Substitutions in a minibinder against Cas2

The binder covers a surface formed mainly by the strands of the CRISPR-associated endoribonuclease Cas2 from Betaproteobacteria, where hydrophobic side chains lie alongside charged ones. It is an 82-residue minibinder that meets this surface chiefly through its first two helices. All structures here are computed, and every gain, loss or lack of change is likewise an estimate rather than a measurement.

Target sequence: MRLWVIAYDIANDRRRRALVKLLAQCMERVQESVFEGWLNPMEIREVIRQTKEIIESAEDKVRAYPLALRNEKRCKTLGGQKPARHPQDYWIVG

Starting binder: SPMSERELIELANILMTVARRRRPRLSEEEFEEVVRSIAEILYAELRASGLPEEVLERALESVSRNVGAEYAEVLRRFLEEQ

Here is the predicted structure of the unmutated complex.
């Protein structure tokens, strides 16, 4: 699980409201056009998938940045050291 | 997609604002991991956008004014590791 920051610039009001509605389901709004939240890999994949369905890639920008790792596992099979993801693992459209 | 200097500076302010907002809920180690990630992101975006390294100094000045001097100093430390 990682702390994600999603920042966007959406050219159309309808698309912007749809994106806000999506992000607000699982993230907290930090300021206008910026959300943050702890998301596991499946959650961020689903957010990205739905964001792609909402936006117009020729007009809109959405940037998603993973900031920190949070160990959510409570099992005895703690993997070894989890590699830090390269910044290029974040998603950008526009 | 390349960023302008203004966009990179804005990104620095956004990400460090998030780090400040989260600070009370993070251990010192977790907070440093967050800021290290921010430094890596900013440096990667700088390179991908062809921006000169002096833009990072302007970003640090902006973070100092808009987020706080102590946050700018932590960010500077991790940027220097790049």
């Amino acid at each position: 699980m990682r702390l994600w920051v999603i920042a966007y610039d959406i050219a159309n009001d309808r698309r912007r409201r749809a994106l806000v509605k999506l992000l607000a389901q699982c993230m907290e709004r930090v300021q206008e056009s910026v959300f943050e939240g702890w998301l596991n890999p499946m959650e961020i994949r689903e957010v990205i998938r739905q964001t792609k369905e909402i936006i117009e890639s020729a007009e809109d920008k959405v940037r998603a940045y993973p900031l920190a790792l949070r160990n959510e596992k409570r099992c005895k099979t703690l993997g070894g050291q989890k590699p830090a993801r390269h910044p290029q693992d974040y998603w950008i459209v526009g | 997609s390349p960023m302008s200097e203004r966009e990179l500076i804005e990104l620095a302010n956004i990400l460090m604002t998030v780090a400040r907002r989260r600070r009370p809920r993070l251990s010192e180690e977790e907070f440093e991991e967050v800021v290290r990630s921010i430094a890596e992101i900013l440096y990667a975006e700088l390179r991908a956008s062809g921006l000169p390294e002096e833009v990072l100094e302007r970003a640090l000045e902006s973070v100092s004014r808009n987020v706080g001097a102590e946050y700018a100093e932590v960010l500077r430390r991790f940027l220097e590791e790049q």

Each trial alters the running best, initially the starting binder, and is compared with it. Substituted positions always belong to the binder.

Trial 1 changes leucine 11 to isoleucine, arginine 25 to lysine and valine 34 to isoleucine, and is predicted to improve binding. Position 11, in the first helix, still rests on the target's Tyr65, and position 25 has no lasting contact in either form. Position 34, in the second helix, keeps the target's Ala68 but loses Leu67, while the binder's Arg21 gains packing against the target's Glu28. These small shifts do not clearly explain the gain. All three substitutions are carried forward.

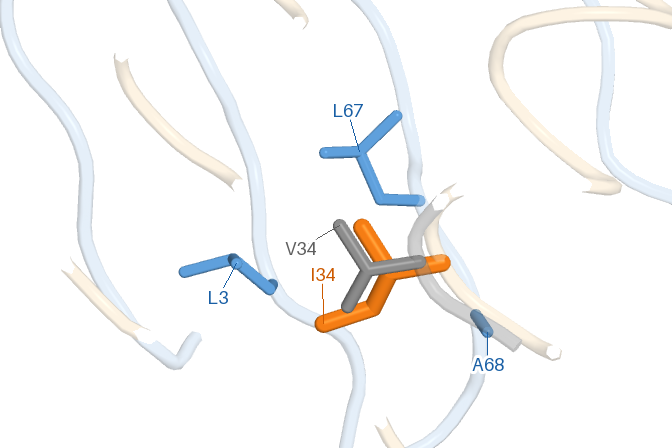
Valine 34 to isoleucine near Leu3, Leu67 and Ala68, with the old side chain gray, the new one orange and target residues blue. Dashes in these pictures mark polar contacts in a single prediction; the description keeps to bonds found in a majority of the models.

Trial 2, glutamate 7 to isoleucine with arginine 21 to asparagine, underperforms in silico. Glu7 loses its salt bridge to the target's Lys61, and the short, neutral Asn21 gives up those to the target's Glu28 and Glu36. Losing charge pairs at both ends of the first helix is a likely cause.

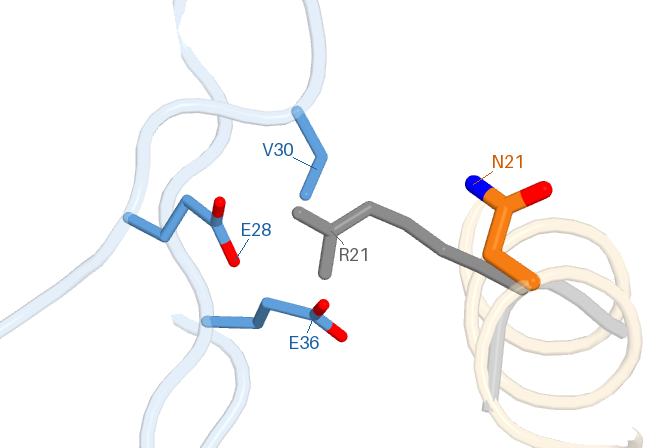
Arginine 21 to asparagine, with target Glu28, Val30 and Glu36.

In trial 3, valine 18 to leucine and glutamate 33 to arginine make the modelled interaction much weaker. Leu18 meets the same target residues as valine, Val5 and Glu36, so its extra bulk may only crowd them. The charge reversal at position 33 also removes a salt bridge to the target's Lys82.

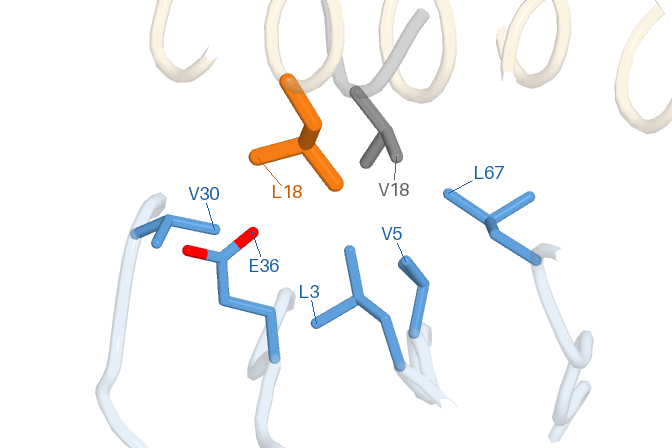
Valine 18 to leucine among target Leu3, Val5, Val30, Glu36 and Leu67.

Trial 4 combines leucine 15 to tryptophan, valine 18 to lysine and glutamate 45 to lysine, and is predicted to impair binding severely. No reliable placement of the binder emerges. Leu15 and Val18 both lay against the target's Val5, where a large ring or a charge plausibly fits badly, and Glu45 supplied a hydrogen bond to the target's Tyr65.

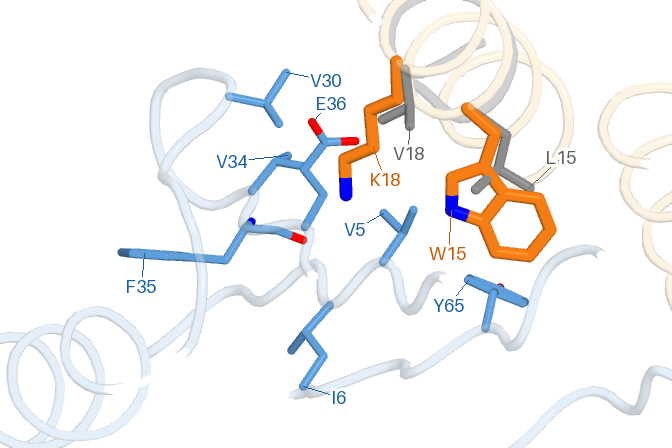
Valine 18 to lysine and leucine 15 to tryptophan, laid onto the earlier pose near target Val5, Glu36 and Tyr65.

With serine 1 to tyrosine, glutamate 29 to aspartate and isoleucine 34 to phenylalanine, trial 5 falls far behind in silico. The binder's first residue loses a hydrogen bond to the backbone of the target's Gly94, and position 29 stays out of steady contact. Phe34 reaches the target's Leu3 and Leu67 as well as Ala68, but the ring may be too large for this spot.

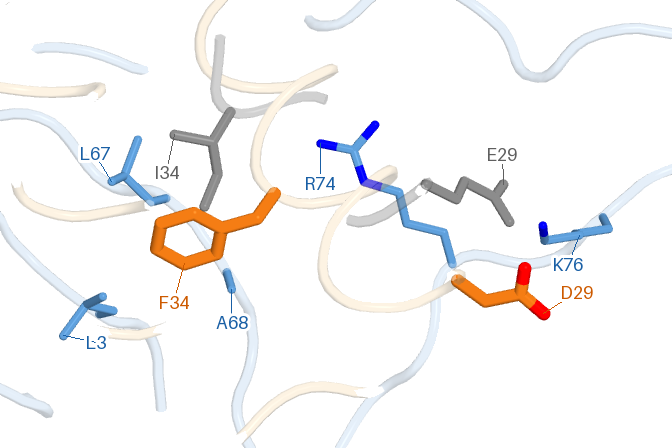
Isoleucine 34 to phenylalanine and glutamate 29 to aspartate, with target Leu3, Leu67 and Ala68.

Trial 6 takes serine 1 to threonine, isoleucine 14 to threonine and arginine 21 to phenylalanine, and is predicted to weaken binding. Phe21 still lies against the target's Val30 and Glu36 but cannot form arginine's salt bridges. Thr14 offers the target's Val34 a smaller, more polar partner, and Thr1 only grazes its Gly94.

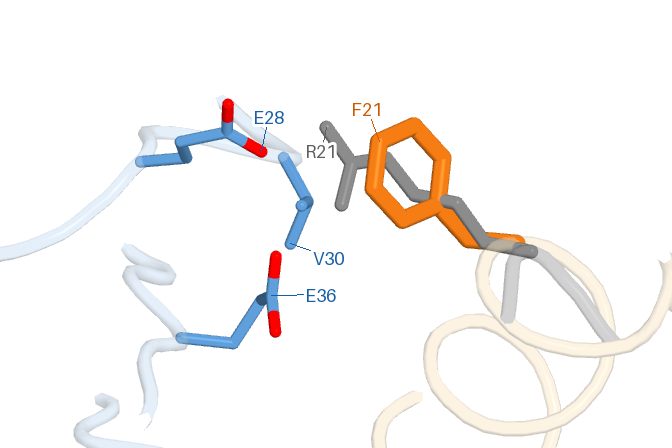
Arginine 21 to phenylalanine beside target Glu28, Val30 and Glu36.

Isoleucine 41 to tyrosine and glutamate 45 to tyrosine, in trial 7, are predicted to impair binding greatly. Both rings meet the target's Tyr65, and Tyr41 hydrogen-bonds to the backbone of its Pro66 and Pro87. However, Glu45's hydrogen bond is gone, the binder's Ser37 stops packing on the target's Leu67, and the binder's Arg36 nears the like charge of the target's Arg85. The rings may displace the second helix.

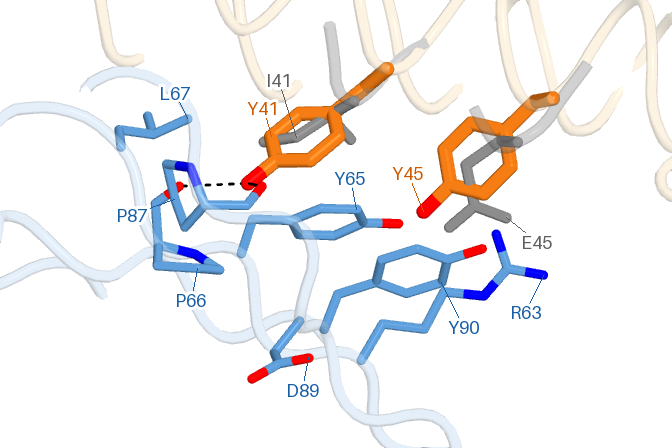
Isoleucine 41 and glutamate 45 to tyrosine, with target Tyr65, Pro66, Pro87 and Tyr90.

Trial 8 pairs isoleucine 11 to tryptophan with isoleucine 34 to phenylalanine, and the modelled interaction weakens sharply. Trp11 spreads from the target's Tyr65 to Val5, Ala7 and Arg63, and Phe34 again broadens its reach. Yet the binder's Leu15, Arg21 and Ser37 all lose packing, suggesting that the added bulk unseats neighbouring side chains.

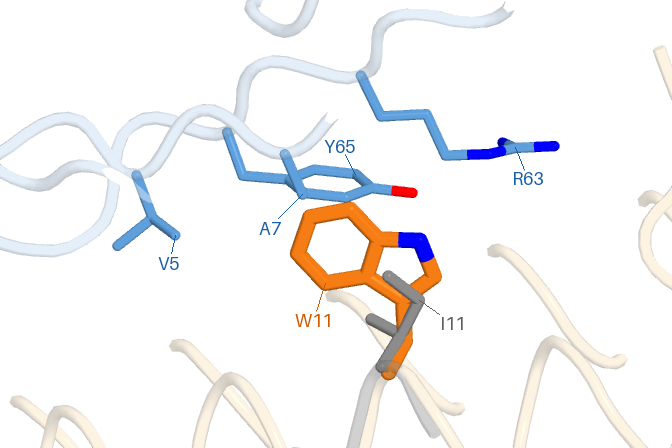
Isoleucine 11 to tryptophan among target Val5, Ala7, Arg63 and Tyr65.

Trial 9, serine 4 to threonine with serine 37 to alanine, leaves predicted binding about the same. Position 4 sits in a loop without steady target contact. Ala37 touches the target's Leu67 as serine did, so the hydroxyl seems dispensable. Neither substitution is retained.

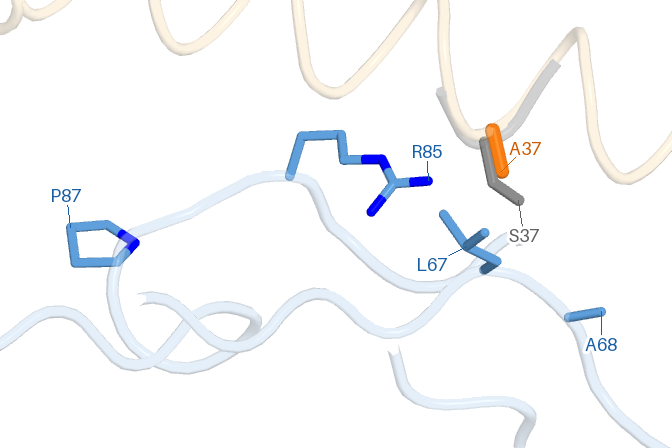
Serine 37 to alanine near target Leu67 and Ala68.

In trial 10, methionine 3 to serine, isoleucine 11 to leucine and isoleucine 41 to arginine underperform by a wide margin in silico. Ser3 abandons the target's Arg63, while Leu11 stays on its Tyr65. Arg41 adds hydrogen bonds to the target backbone at Pro66 and Asp89, but a long, charged chain may suit this site less than compact isoleucine.

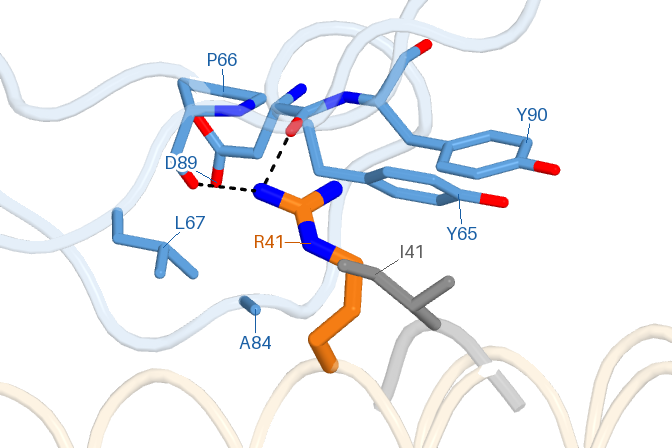
Isoleucine 41 to arginine, with target Tyr65, Pro66, Asp89 and Tyr90.

Trial 11 changes leucine 15 to phenylalanine, glutamate 40 to leucine and glutamate 45 to lysine, and is predicted to weaken binding substantially. Phe15 keeps the target's Val5 and Tyr65, but the binder's Ile11 loses that tyrosine and Lys45 cannot maintain the hydrogen bond to it. Position 40 had little contact to lose, so disruption around the tyrosine is the likelier cause.

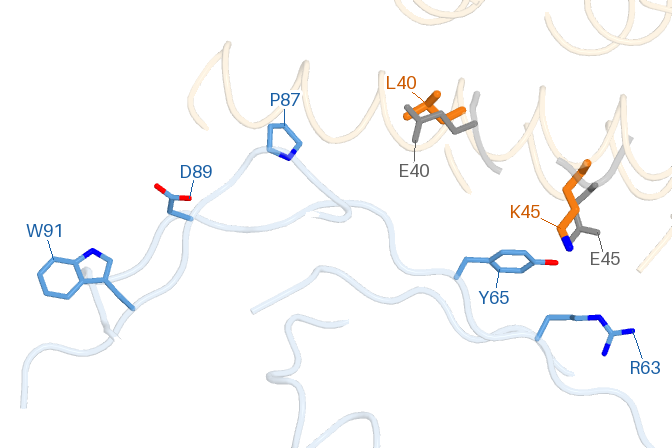
Glutamate 45 to lysine and glutamate 40 to leucine near target Tyr65, Pro87 and Trp91.

The substitutions of trial 12, isoleucine 34 to leucine and glutamate 45 to tyrosine, make the modelled interaction far weaker. Leu34 adds the target's Leu67 to its contacts. Tyr45 packs against the target's Tyr65 and Pro87 but forfeits the hydrogen bond, for which ring contact may be a poor exchange.

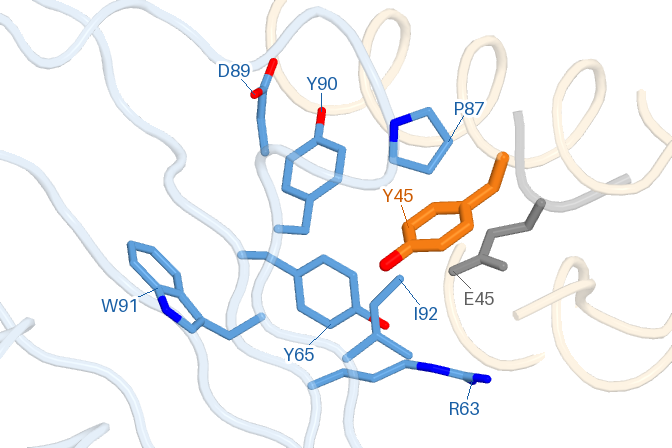
Glutamate 45 to tyrosine, with target Tyr65, Pro87 and Trp91.

Trial 13 brings glutamate 7 to aspartate, isoleucine 11 to valine and arginine 21 to histidine, with no appreciable change in predicted binding. Asp7 pairs with the target's Arg63 instead of Lys61, Val11 stays on its Tyr65, and His21 hydrogen-bonds to its Glu28. The binder's Glu33 also gains a salt bridge to the target's Arg85. These replacements may offset the lost salt bridges, and the running best stands.

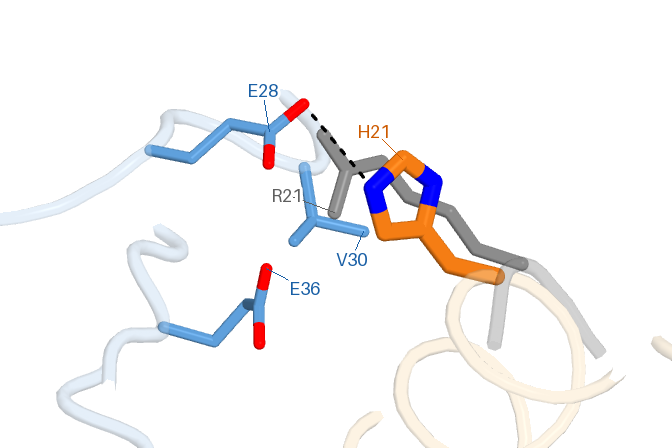
Arginine 21 to histidine near target Glu28, Val30 and Glu36.

Glutamate 33 to glutamine, glutamate 40 to glycine and glutamate 45 to valine are predicted to impair binding in trial 14. The second helix loses its salt bridge to the target's Lys82 and its hydrogen bond to Tyr65. Glycine may also destabilize the helix.

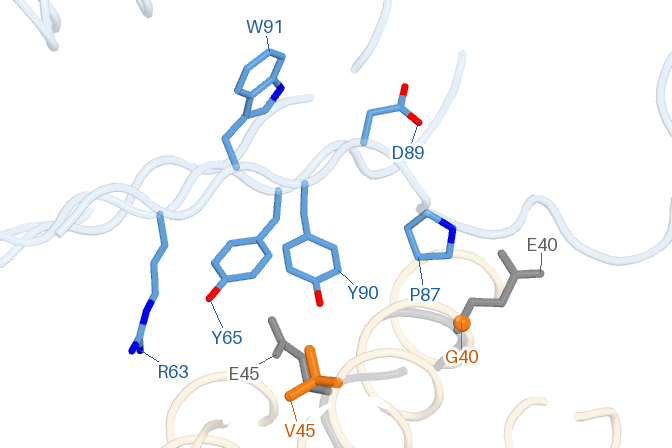
Glutamate 45 to valine and glutamate 40 to glycine, with target Tyr65, Pro87 and Trp91.

Trial 15, comprising valine 18 to phenylalanine, arginine 21 to lysine and isoleucine 41 to leucine, underperforms heavily in silico. Leu41 keeps the target's Tyr65 and Phe18 extends to its Leu3 and Leu67, but the binder's Leu15 and Arg22 lose packing, consistent with crowding. Lys21 preserves arginine's charge yet forms neither salt bridge.

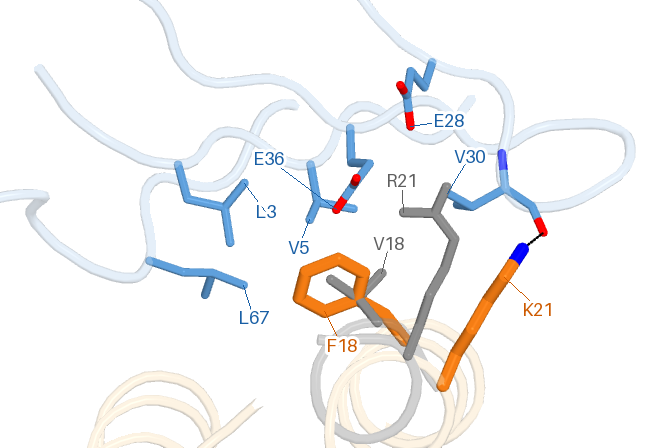
Valine 18 to phenylalanine and arginine 21 to lysine, with target Leu3, Val5, Glu28 and Glu36.

In trial 16, isoleucine 14 to phenylalanine, leucine 15 to lysine and glutamate 45 to histidine greatly weaken the modelled interaction. The binder has no dependable position, so new contacts cannot be read. A charge where Leu15 covered the target's Val5 and Tyr65 is probably costly, though all three substitutions may contribute.

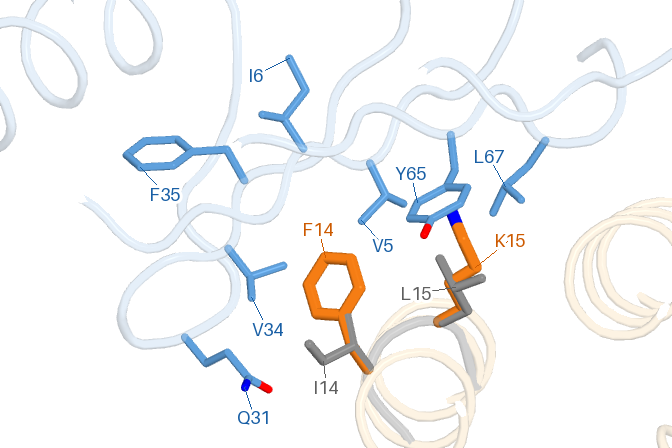
Isoleucine 14 to phenylalanine and leucine 15 to lysine, laid onto the earlier pose near target Val5, Val34 and Tyr65.

Trial 17 makes serine 4 to threonine and arginine 22 to glutamine, and is predicted to strengthen binding. Gln22 still packs against the target's Leu3 and trades a salt bridge with its Glu36 for hydrogen bonds to both Glu36 and Trp38. An amide, able to donate and accept, suits that pair. Thr4 makes no steady contact and appeared in the neutral trial 9, so Gln22 is the likelier source, although it is never tested alone. Both join the running best.

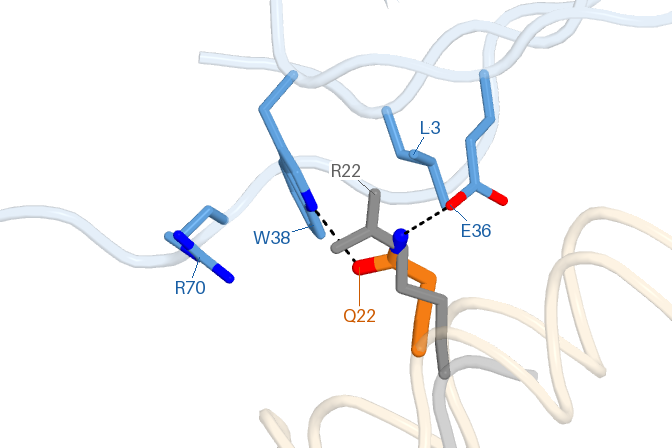
Arginine 22 to glutamine, with target Leu3, Glu36 and Trp38.

Trial 18, leucine 26 to isoleucine with glutamate 30 to aspartate, performs about equally in silico. Position 26 only brushes the target's Trp38 and Arg70 in either form, and position 30 remains peripheral. A new salt bridge between the binder's Lys25 and the target's Glu28 brings no evident benefit, and neither substitution is kept.

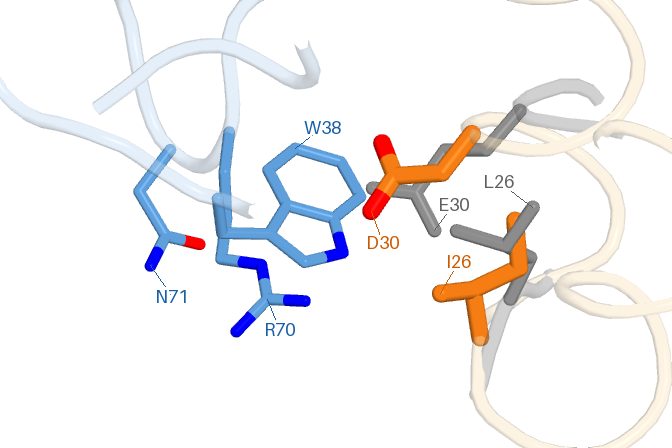
Glutamate 30 to aspartate and leucine 26 to isoleucine near target Trp38, Arg70 and Asn71.

The best design overall is that of trial 17, carrying Thr4, Ile11, Gln22, Lys25 and Ile34. It far outperforms the starting binder in silico, and its interface is predicted with confidence.

Final binder: SPMTERELIEIANILMTVARRQRPKLSEEEFEEIVRSIAEILYAELRASGLPEEVLERALESVSRNVGAEYAEVLRRFLEEQ

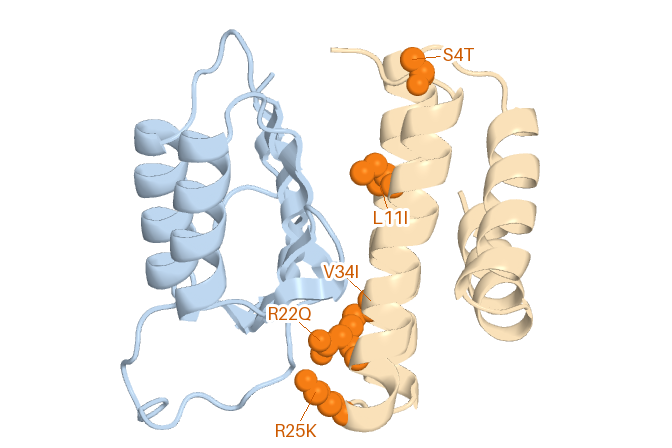
The final complex, with the target pale blue, the binder pale orange and side chains that differ from the start as orange spheres.

Against this target, the predictions favor compact aliphatic side chains at binder positions 11, 14, 15, 18, 34, 38 and 41, covering the target's Val5, Val30, Val34, Trp38, Tyr65 and Leu67, with a small residue at 37. Around that core they favor an acid at 7 for the target's Lys61 or Arg63, arginine or perhaps histidine at 21 for its Glu28, glutamine at 22 for its Glu36 and Trp38, and glutamate at 45 for its Tyr65. They disfavor aromatic or charged replacements in the core, even those that add contacts, and every variant lacking Glu45 fares worse. Because substitutions are always tested in combination, these preferences remain inferences about individual positions.